# Side-chain substitutions in a minibinder against a bacterial tautomerase domain

The site poses a problem of mixed chemistry: a binder must cover exposed leucine and valine side chains while accommodating the acidic, basic and amide groups around them. This largely helical surface belongs to a bacterial 4-oxalocrotonate tautomerase domain-containing protein. All structures and binding changes described here are computed, not measured.

Target sequence: MPIVDIECVQREGESLPEGLARTLADALGEVLGSEPGRLWVRLRELPEAHYAENLSAAPRPVFVKILFGEPPTGDLLRLQMRQVCEAVARACRCPVDRVHVLVEPAASGRIAFGGELR

Starting binder, 69 residues: SERSKAKLRELLKNPQWAQQIVRFVRIARRDEEDPDASIRDLARELGVGDLTAAEFEQVVADHQARQAQ

Co-folded model of the target and the binder:
Amino acid sequence: MPIVDIECVQREGESLPEGLARTLADALGEVLGSEPGRLWVRLRELPEAHYAENLSAAPRPVFVKILFGEPPTGDLLRLQMRQVCEAVARACRCPVDRVHVLVEPAASGRIAFGGELR
Amino acid sequence: SERSKAKLRELLKNPQWAQQIVRFVRIARRDEEDPDASIRDLARELGVGDLTAAEFEQVVADHQARQAQ
Repeated sequence: MPIVDIECVQREGESLPEGLARTLADALGEVLGSEPGRLWVRLRELPEAHYAENLSAAPRPVFVKILFGEPPTGDLLRLQMRQVCEAVARACRCPVDRVHVLVEPAASGRIAFGGELR
Repeated sequence: SERSKAKLRELLKNPQWAQQIVRFVRIARRDEEDPDASIRDLARELGVGDLTAAEFEQVVADHQARQAQ
């Protein structure tokens, strides 16, 4: 575990590369040290018409939400978030400063796998 | 400096830090156009920015060699 939701803002008529979700899952699994099959990526497009920033026309971003069972703390989390941003930026071919990551509250005690609450 | 090398060695005693730093170096060397720059940036963020990329990696490699014994 982690579960990773990734949302890429796309212009009309543009498609995400084939296999991008697999590329992201493998790259993030390596960054976070996840066992095979223990990191999940859900990849979604957000149409450009449905995305805006107040008073800004900056490059289109990539939004990432990461649900850990228990996230690391302190400077270790900072290092992981740097590496996550770099991996996502590389895979999505966007500037690293346009990758925005939210770490969700720890999932321990609030998530069920195959009907088993963890 | 020897102070910075000692600081990095102390950080590597934490297994979670060691694993993450080792992964960072491996991934940077494999995937970056300028791995030395990436490693220097990491060193700076960890408060050991006076180390060259080669010095940083040598400390990491020495740690890995000790763990393998």

The binder initially rests its second helix against target V31, L76, L79 and Q83, with salt bridges to target E30 and R82 nearby. Each step modifies the parent, meaning the best design so far.

## 1. R23P

With R23P, the binder likely ranks alongside the parent, which is retained. In helix 2, arginine lies against target G33, whereas proline only grazes target E30 and Q83. Proline usually strains a helix, so this tolerance is surprising and suggests that the arginine contact is dispensable.

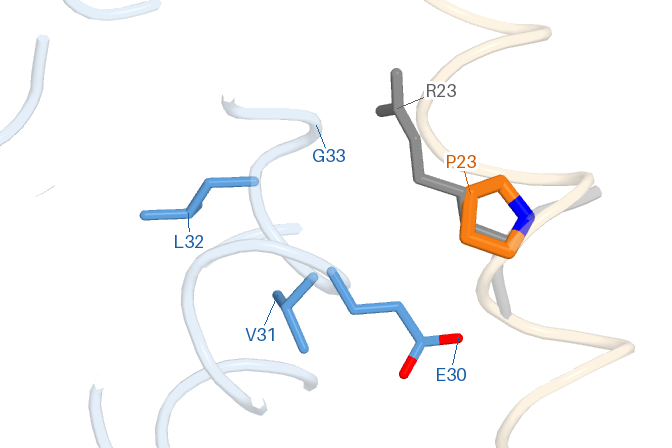
R23P is shown near target E30, V31, L32 and G33, with the old side chain gray, the new one orange and target residues blue. Here and below, any dashes link polar atoms that lie close in one sampled model; a bond that most other predictions lack is treated as absent in the text.

## 2. R66E

The R66E binder is a much stronger predicted hit and becomes the parent. Neither side chain at this helix 4 position keeps a contact with the target. The charge reversal may act through the binder's fold or overall electrostatics, but the contacts do not explain the gain.

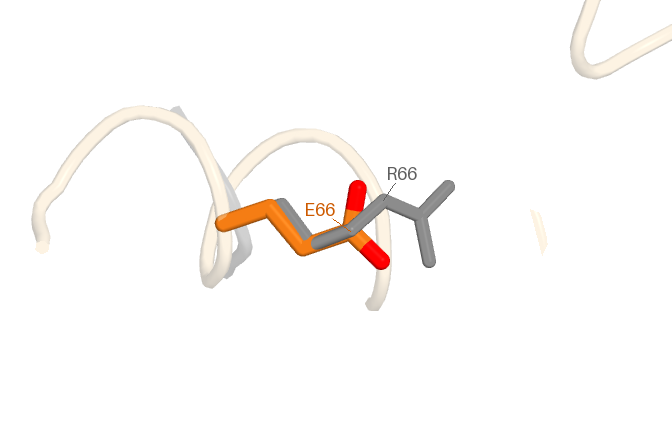
R66E is shown, with no target residue close enough to draw.

## 3. F24M

The predicted affinity class for F24M is compromised, and the parent stands. The helix 2 phenylalanine covers target L79, R82 and Q83, while methionine reaches only Q83. Binder R23 gains a backbone hydrogen bond to target V31, but binder Q20 loses its bond to target Q83 and binder D31 stops packing against target R90. These wider shifts may contribute to the decline.

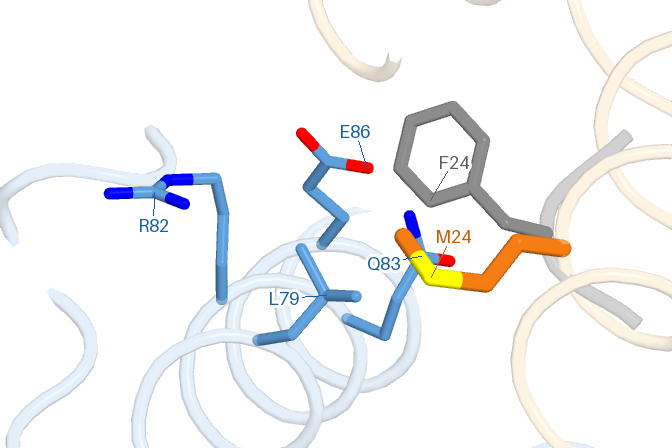
F24M is shown with target L79, R82, Q83 and E86.

## 4. R23W

For R23W, the call is that predicted binding falls sharply, so it is discarded. The arginine contact with target G33 gives way to a complex that cannot be modelled reliably. Since proline is tolerated here, the bulky, rigid indole is a likelier cause than the lost charge.

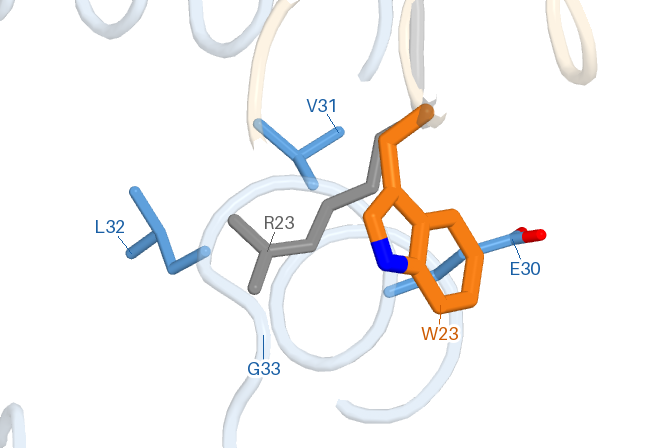
R23W, laid onto the earlier design's pose, is shown with target E30, V31, L32 and G33.

## 5. R30K

With R30K, the binder likely ranks far below the parent, which is kept. Binder R30, in helix 2, forms a salt bridge with target E30, and the lysine variant finds no dependable binding mode. Charge is conserved, so the reach and multiple hydrogen-bond donors of the guanidinium group may be what matters.

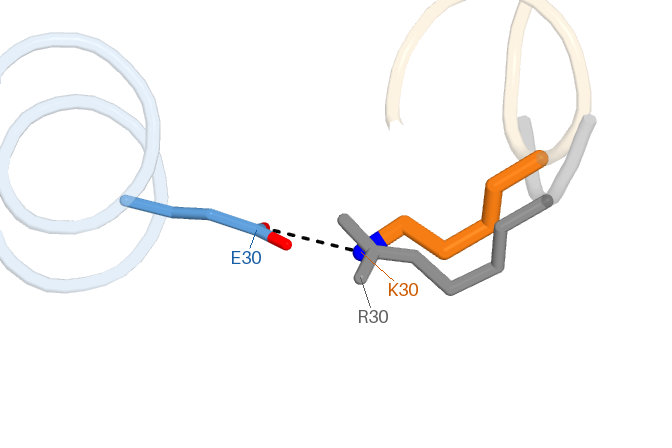
R30K is shown with target E30.

## 6. I27H

The I27H binder is a much weaker predicted hit and is dropped. The helix 2 isoleucine fits against target E30 and V31; with histidine, the binder's placement becomes uncertain. A flat, polar ring is plausibly a poor replacement for a branched hydrocarbon beside valine.

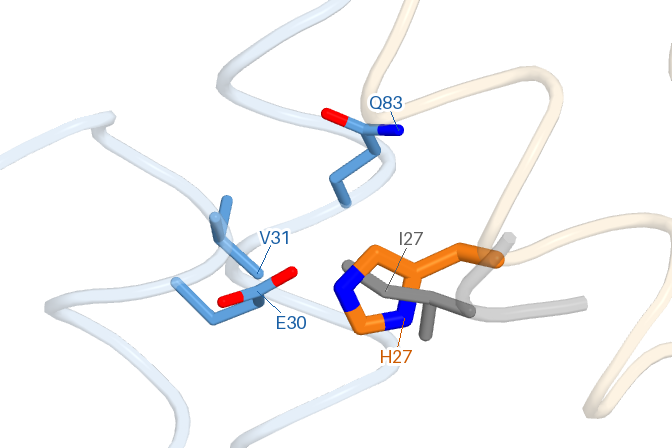
I27H is shown with target E30, V31 and Q83.

## 7. W17L and E32A

The predicted affinity class for W17L with E32A is improved, and both carry forward. In helix 2, tryptophan spans target D75, L76 and L79, whereas leucine touches only D75. In the following loop, alanine gives up a salt bridge to target R90, which it now just brushes, but also removes a negative charge near target E86. Relief of that repulsion could help, although the two effects are not separated.

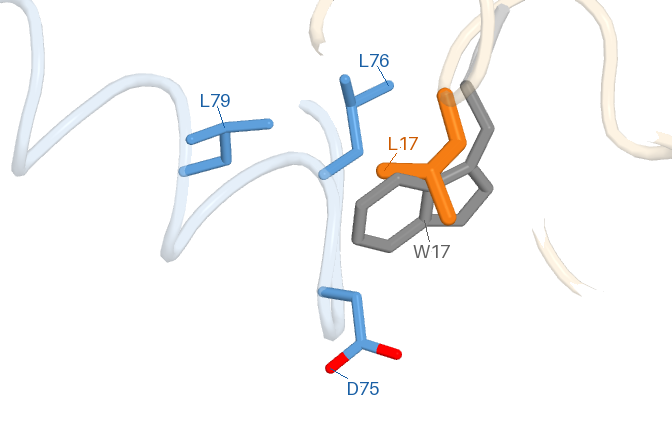
W17L is shown with target D75, L76 and L79.

## 8. E45V and F56Y

For E45V with F56Y, predicted binding is down, and the parent stays. In helix 3, valine exchanges a salt bridge to target R82 for packing against target R78. Position 56, in helix 4, has no lasting target contact as either residue. Binder I21 and R23 gain contacts, but binder F24 leaves target L79 and R82. Neither substitution can be blamed individually.

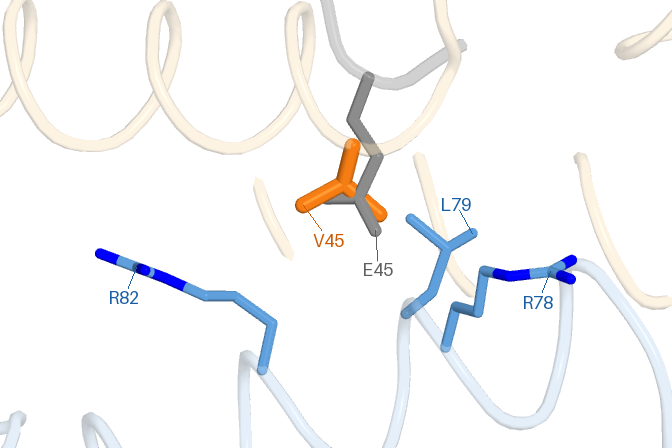
E45V is shown with target R78, L79 and R82.

## 9. R23E, A32M and D41K

With R23E, A32M and D41K, the binder likely ranks far below the parent, and none is kept. The original residues meet target G33, R90 and R82, respectively, the last two only faintly; the variant has no reliable pose. Glutamate near target E30, or the helix 3 lysine near target R82, could introduce repulsion, but the cause is unresolved.

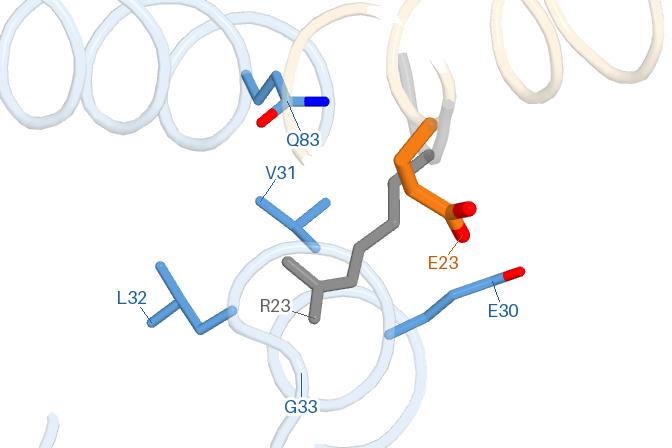
R23E is shown with target E30, V31, L32, G33 and Q83.

## 10. F24S

The F24S binder is a comparable predicted hit, leaving the parent unchanged. Serine gives up target L79 and R82 and keeps Q83. Binder Q20 loses its bond to target Q83, while binder R23 gains one to the target E30 backbone. The aromatic ring therefore appears dispensable, and its loss alone cannot explain the methionine result in step 3.

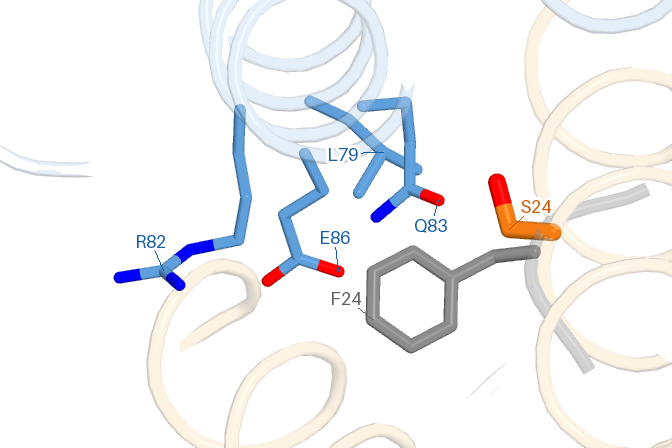
F24S is shown with target L79, R82, Q83 and E86.

## 11. Q20F and E45D

The predicted affinity class for Q20F with E45D is severely compromised, and the pair is rejected. Phenylalanine preserves the helix 2 glutamine's packing on target L76, L79 and Q80, but cannot supply its hydrogen bonds to target Q80, Q83 and the V31 backbone. Aspartate bridges to both target R78 and R82, while binder L17 and F24 lose contacts. The missing hydrogen bonds are a plausible, though not isolated, cause.

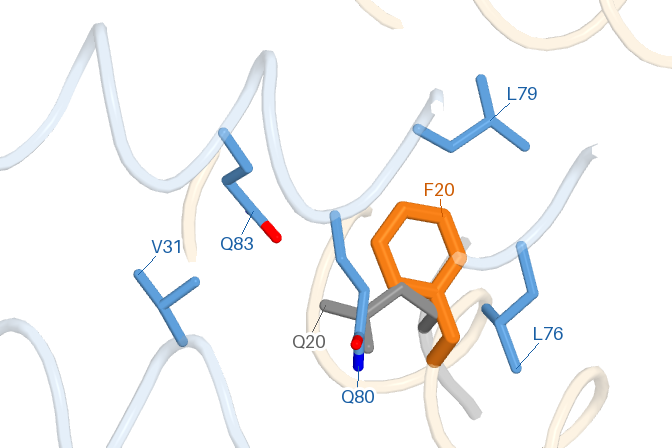
Q20F is shown with target V31, L76, L79, Q80 and Q83.

## 12. Q20H, R26E and A32L

For Q20H, R26E and A32L together, predicted binding is sharply down, and the parent remains. No trustworthy complex emerges. The set replaces the hydrogen-bonding glutamine, enlarges the loop residue near target R90, and puts an acid where binder R26, in helix 2, paired with target E30. Any of these could contribute.

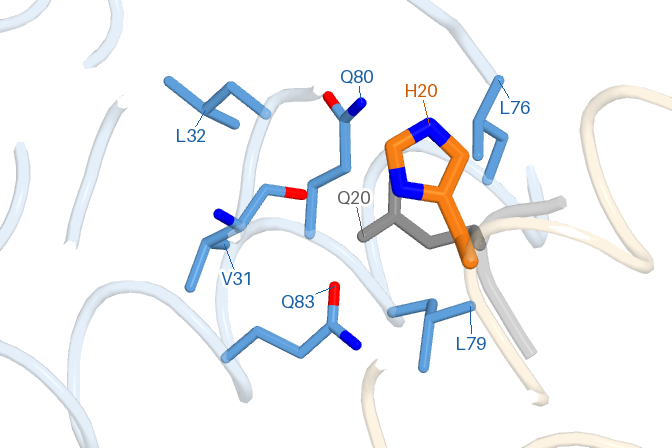
Q20H is shown with target V31, L32, L76, L79, Q80 and Q83.

## 13. Q20Y

With Q20Y, the binder likely ranks below the parent and is set aside. Tyrosine packs against target L76 and Q80 and bonds to the L76 backbone, but loses glutamine's hydrogen bonds to target V31, Q80 and Q83. Neighboring contacts also rearrange. This single substitution supports the inference that an amide, able to both donate and accept hydrogen bonds, suits the position better than a ring.

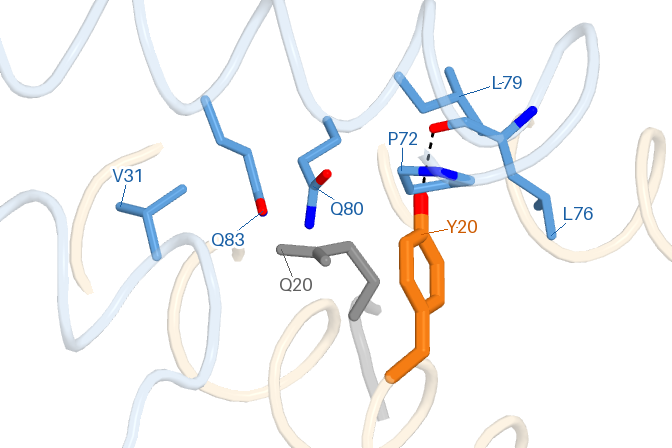
Q20Y is shown with target V31, P72, L76, L79, Q80 and Q83.

## 14. L17F and R23Y

The binder with L17F and R23Y is a much weaker predicted hit and is not adopted. Rings replace the residues touching target D75 and G33, and the binding mode becomes uncertain. Position 17 previously accommodated tryptophan whereas position 23 did not, making the tyrosine the likelier cause.

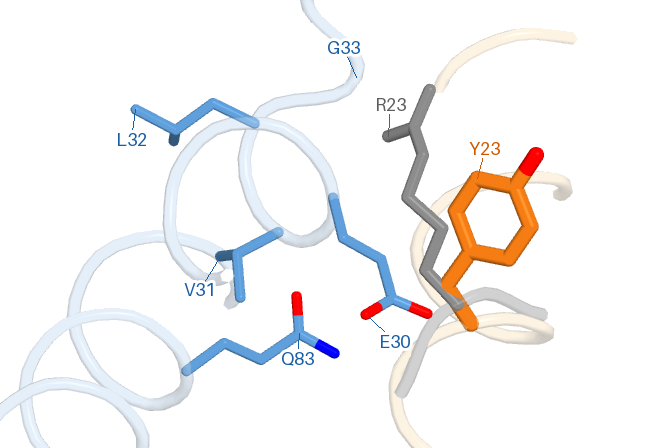
R23Y is shown with target E30, V31, L32, G33 and Q83.

## 15. A32L

The predicted affinity class for A32L is compromised, so alanine stays. Both residues only skim target R90, and binder S38 gains a hydrogen bond with target R82. The contacts do not account for the loss, though leucine may add exposed hydrophobic surface with little to cover.

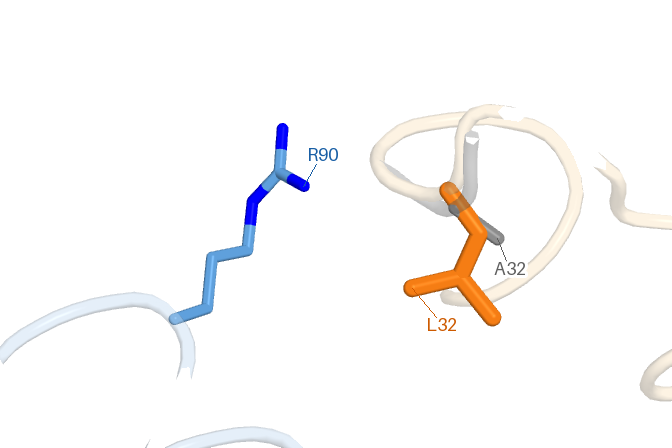
A32L is shown with target R90.

## 16. F24S, R40E and E45V

For F24S, R40E and E45V together, predicted binding is up, and this variant becomes the parent. Serine again keeps only target Q83, while valine trades the target R82 salt bridge for packing on target R78 and L79. Position 40, in helix 3, stays off the interface. Binder R23 bonds to the target E30 backbone, although binder Q16 and Q20 each lose a contact and binder D41 nears the like charge of target E86. F24S alone is neutral, so the gain presumably needs at least one of the other substitutions.

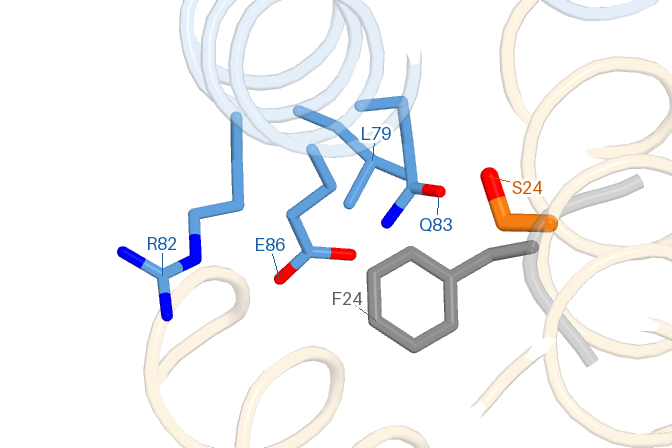
F24S is shown with target L79, R82, Q83 and E86.

## 17. F56Y

With F56Y, the binder likely ranks far above the parent, and the substitution is kept. The residue still makes no persistent target contact. Elsewhere, binder Q20 regains its bond to target Q83, binder I21 meets target L79 as binder V45 leaves it, and binder R23 moves from target G33 to V31. The added hydroxyl may act indirectly through helix packing. E45V and F56Y together lower predicted binding in step 8, so their effect appears to depend on positions 24 or 40.

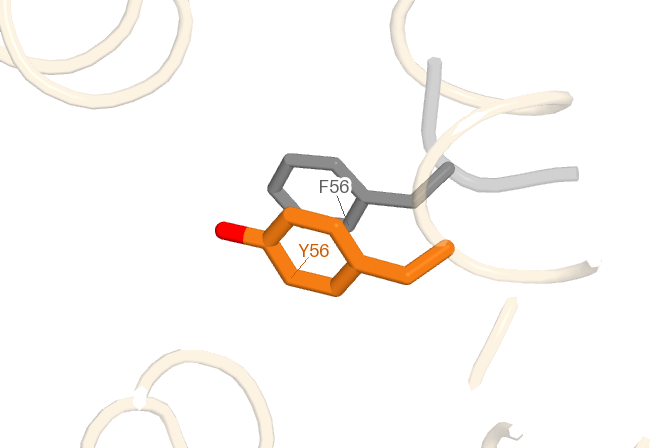
F56Y is shown, with no target residue close enough to draw.

## What the predictions favor

The best design carries W17L, F24S, E32A, R40E, E45V, F56Y and R66E. It has a confidently modelled interface and far better predicted binding than the start.

Final binder: SERSKAKLRELLKNPQLAQQIVRSVRIARRDAEDPDASIEDLARVLGVGDLTAAEYEQVVADHQAEQAQ

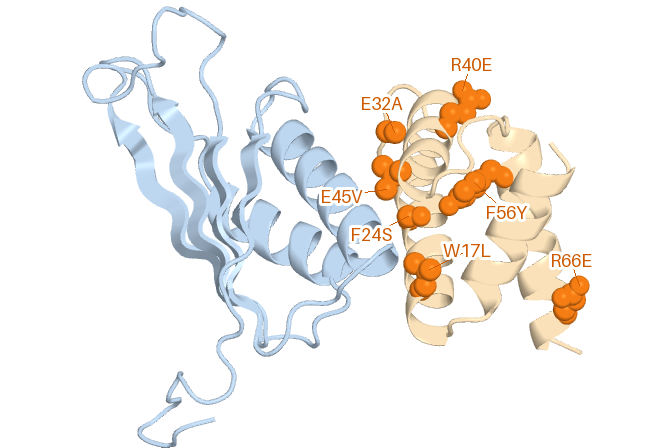
The final complex is shown with the target pale blue, the binder pale orange and the side chains that differ from the start as orange spheres.

The predictions favor an interface carried by binder helix 2. Glutamine at position 20 supplies hydrogen bonds to target V31, Q80 and Q83, isoleucine at 27 covers target V31, and arginines at 26 and 30 pair with target E30. Around these, aliphatic binder residues L17, I21, L42, V45 and L46 cover the target surface from D75 to R82, while binder D41 pairs with target R82. Small side chains suffice at binder positions 24 and 32. Away from the interface, tyrosine at 56 and glutamate at 66 are favored in the backgrounds tested, for reasons that remain uncertain.

The binder features to avoid, on these predictions, are aromatic rings at 20 or 23, methionine at 24, histidine at 27, lysine at 30 and leucine at 32.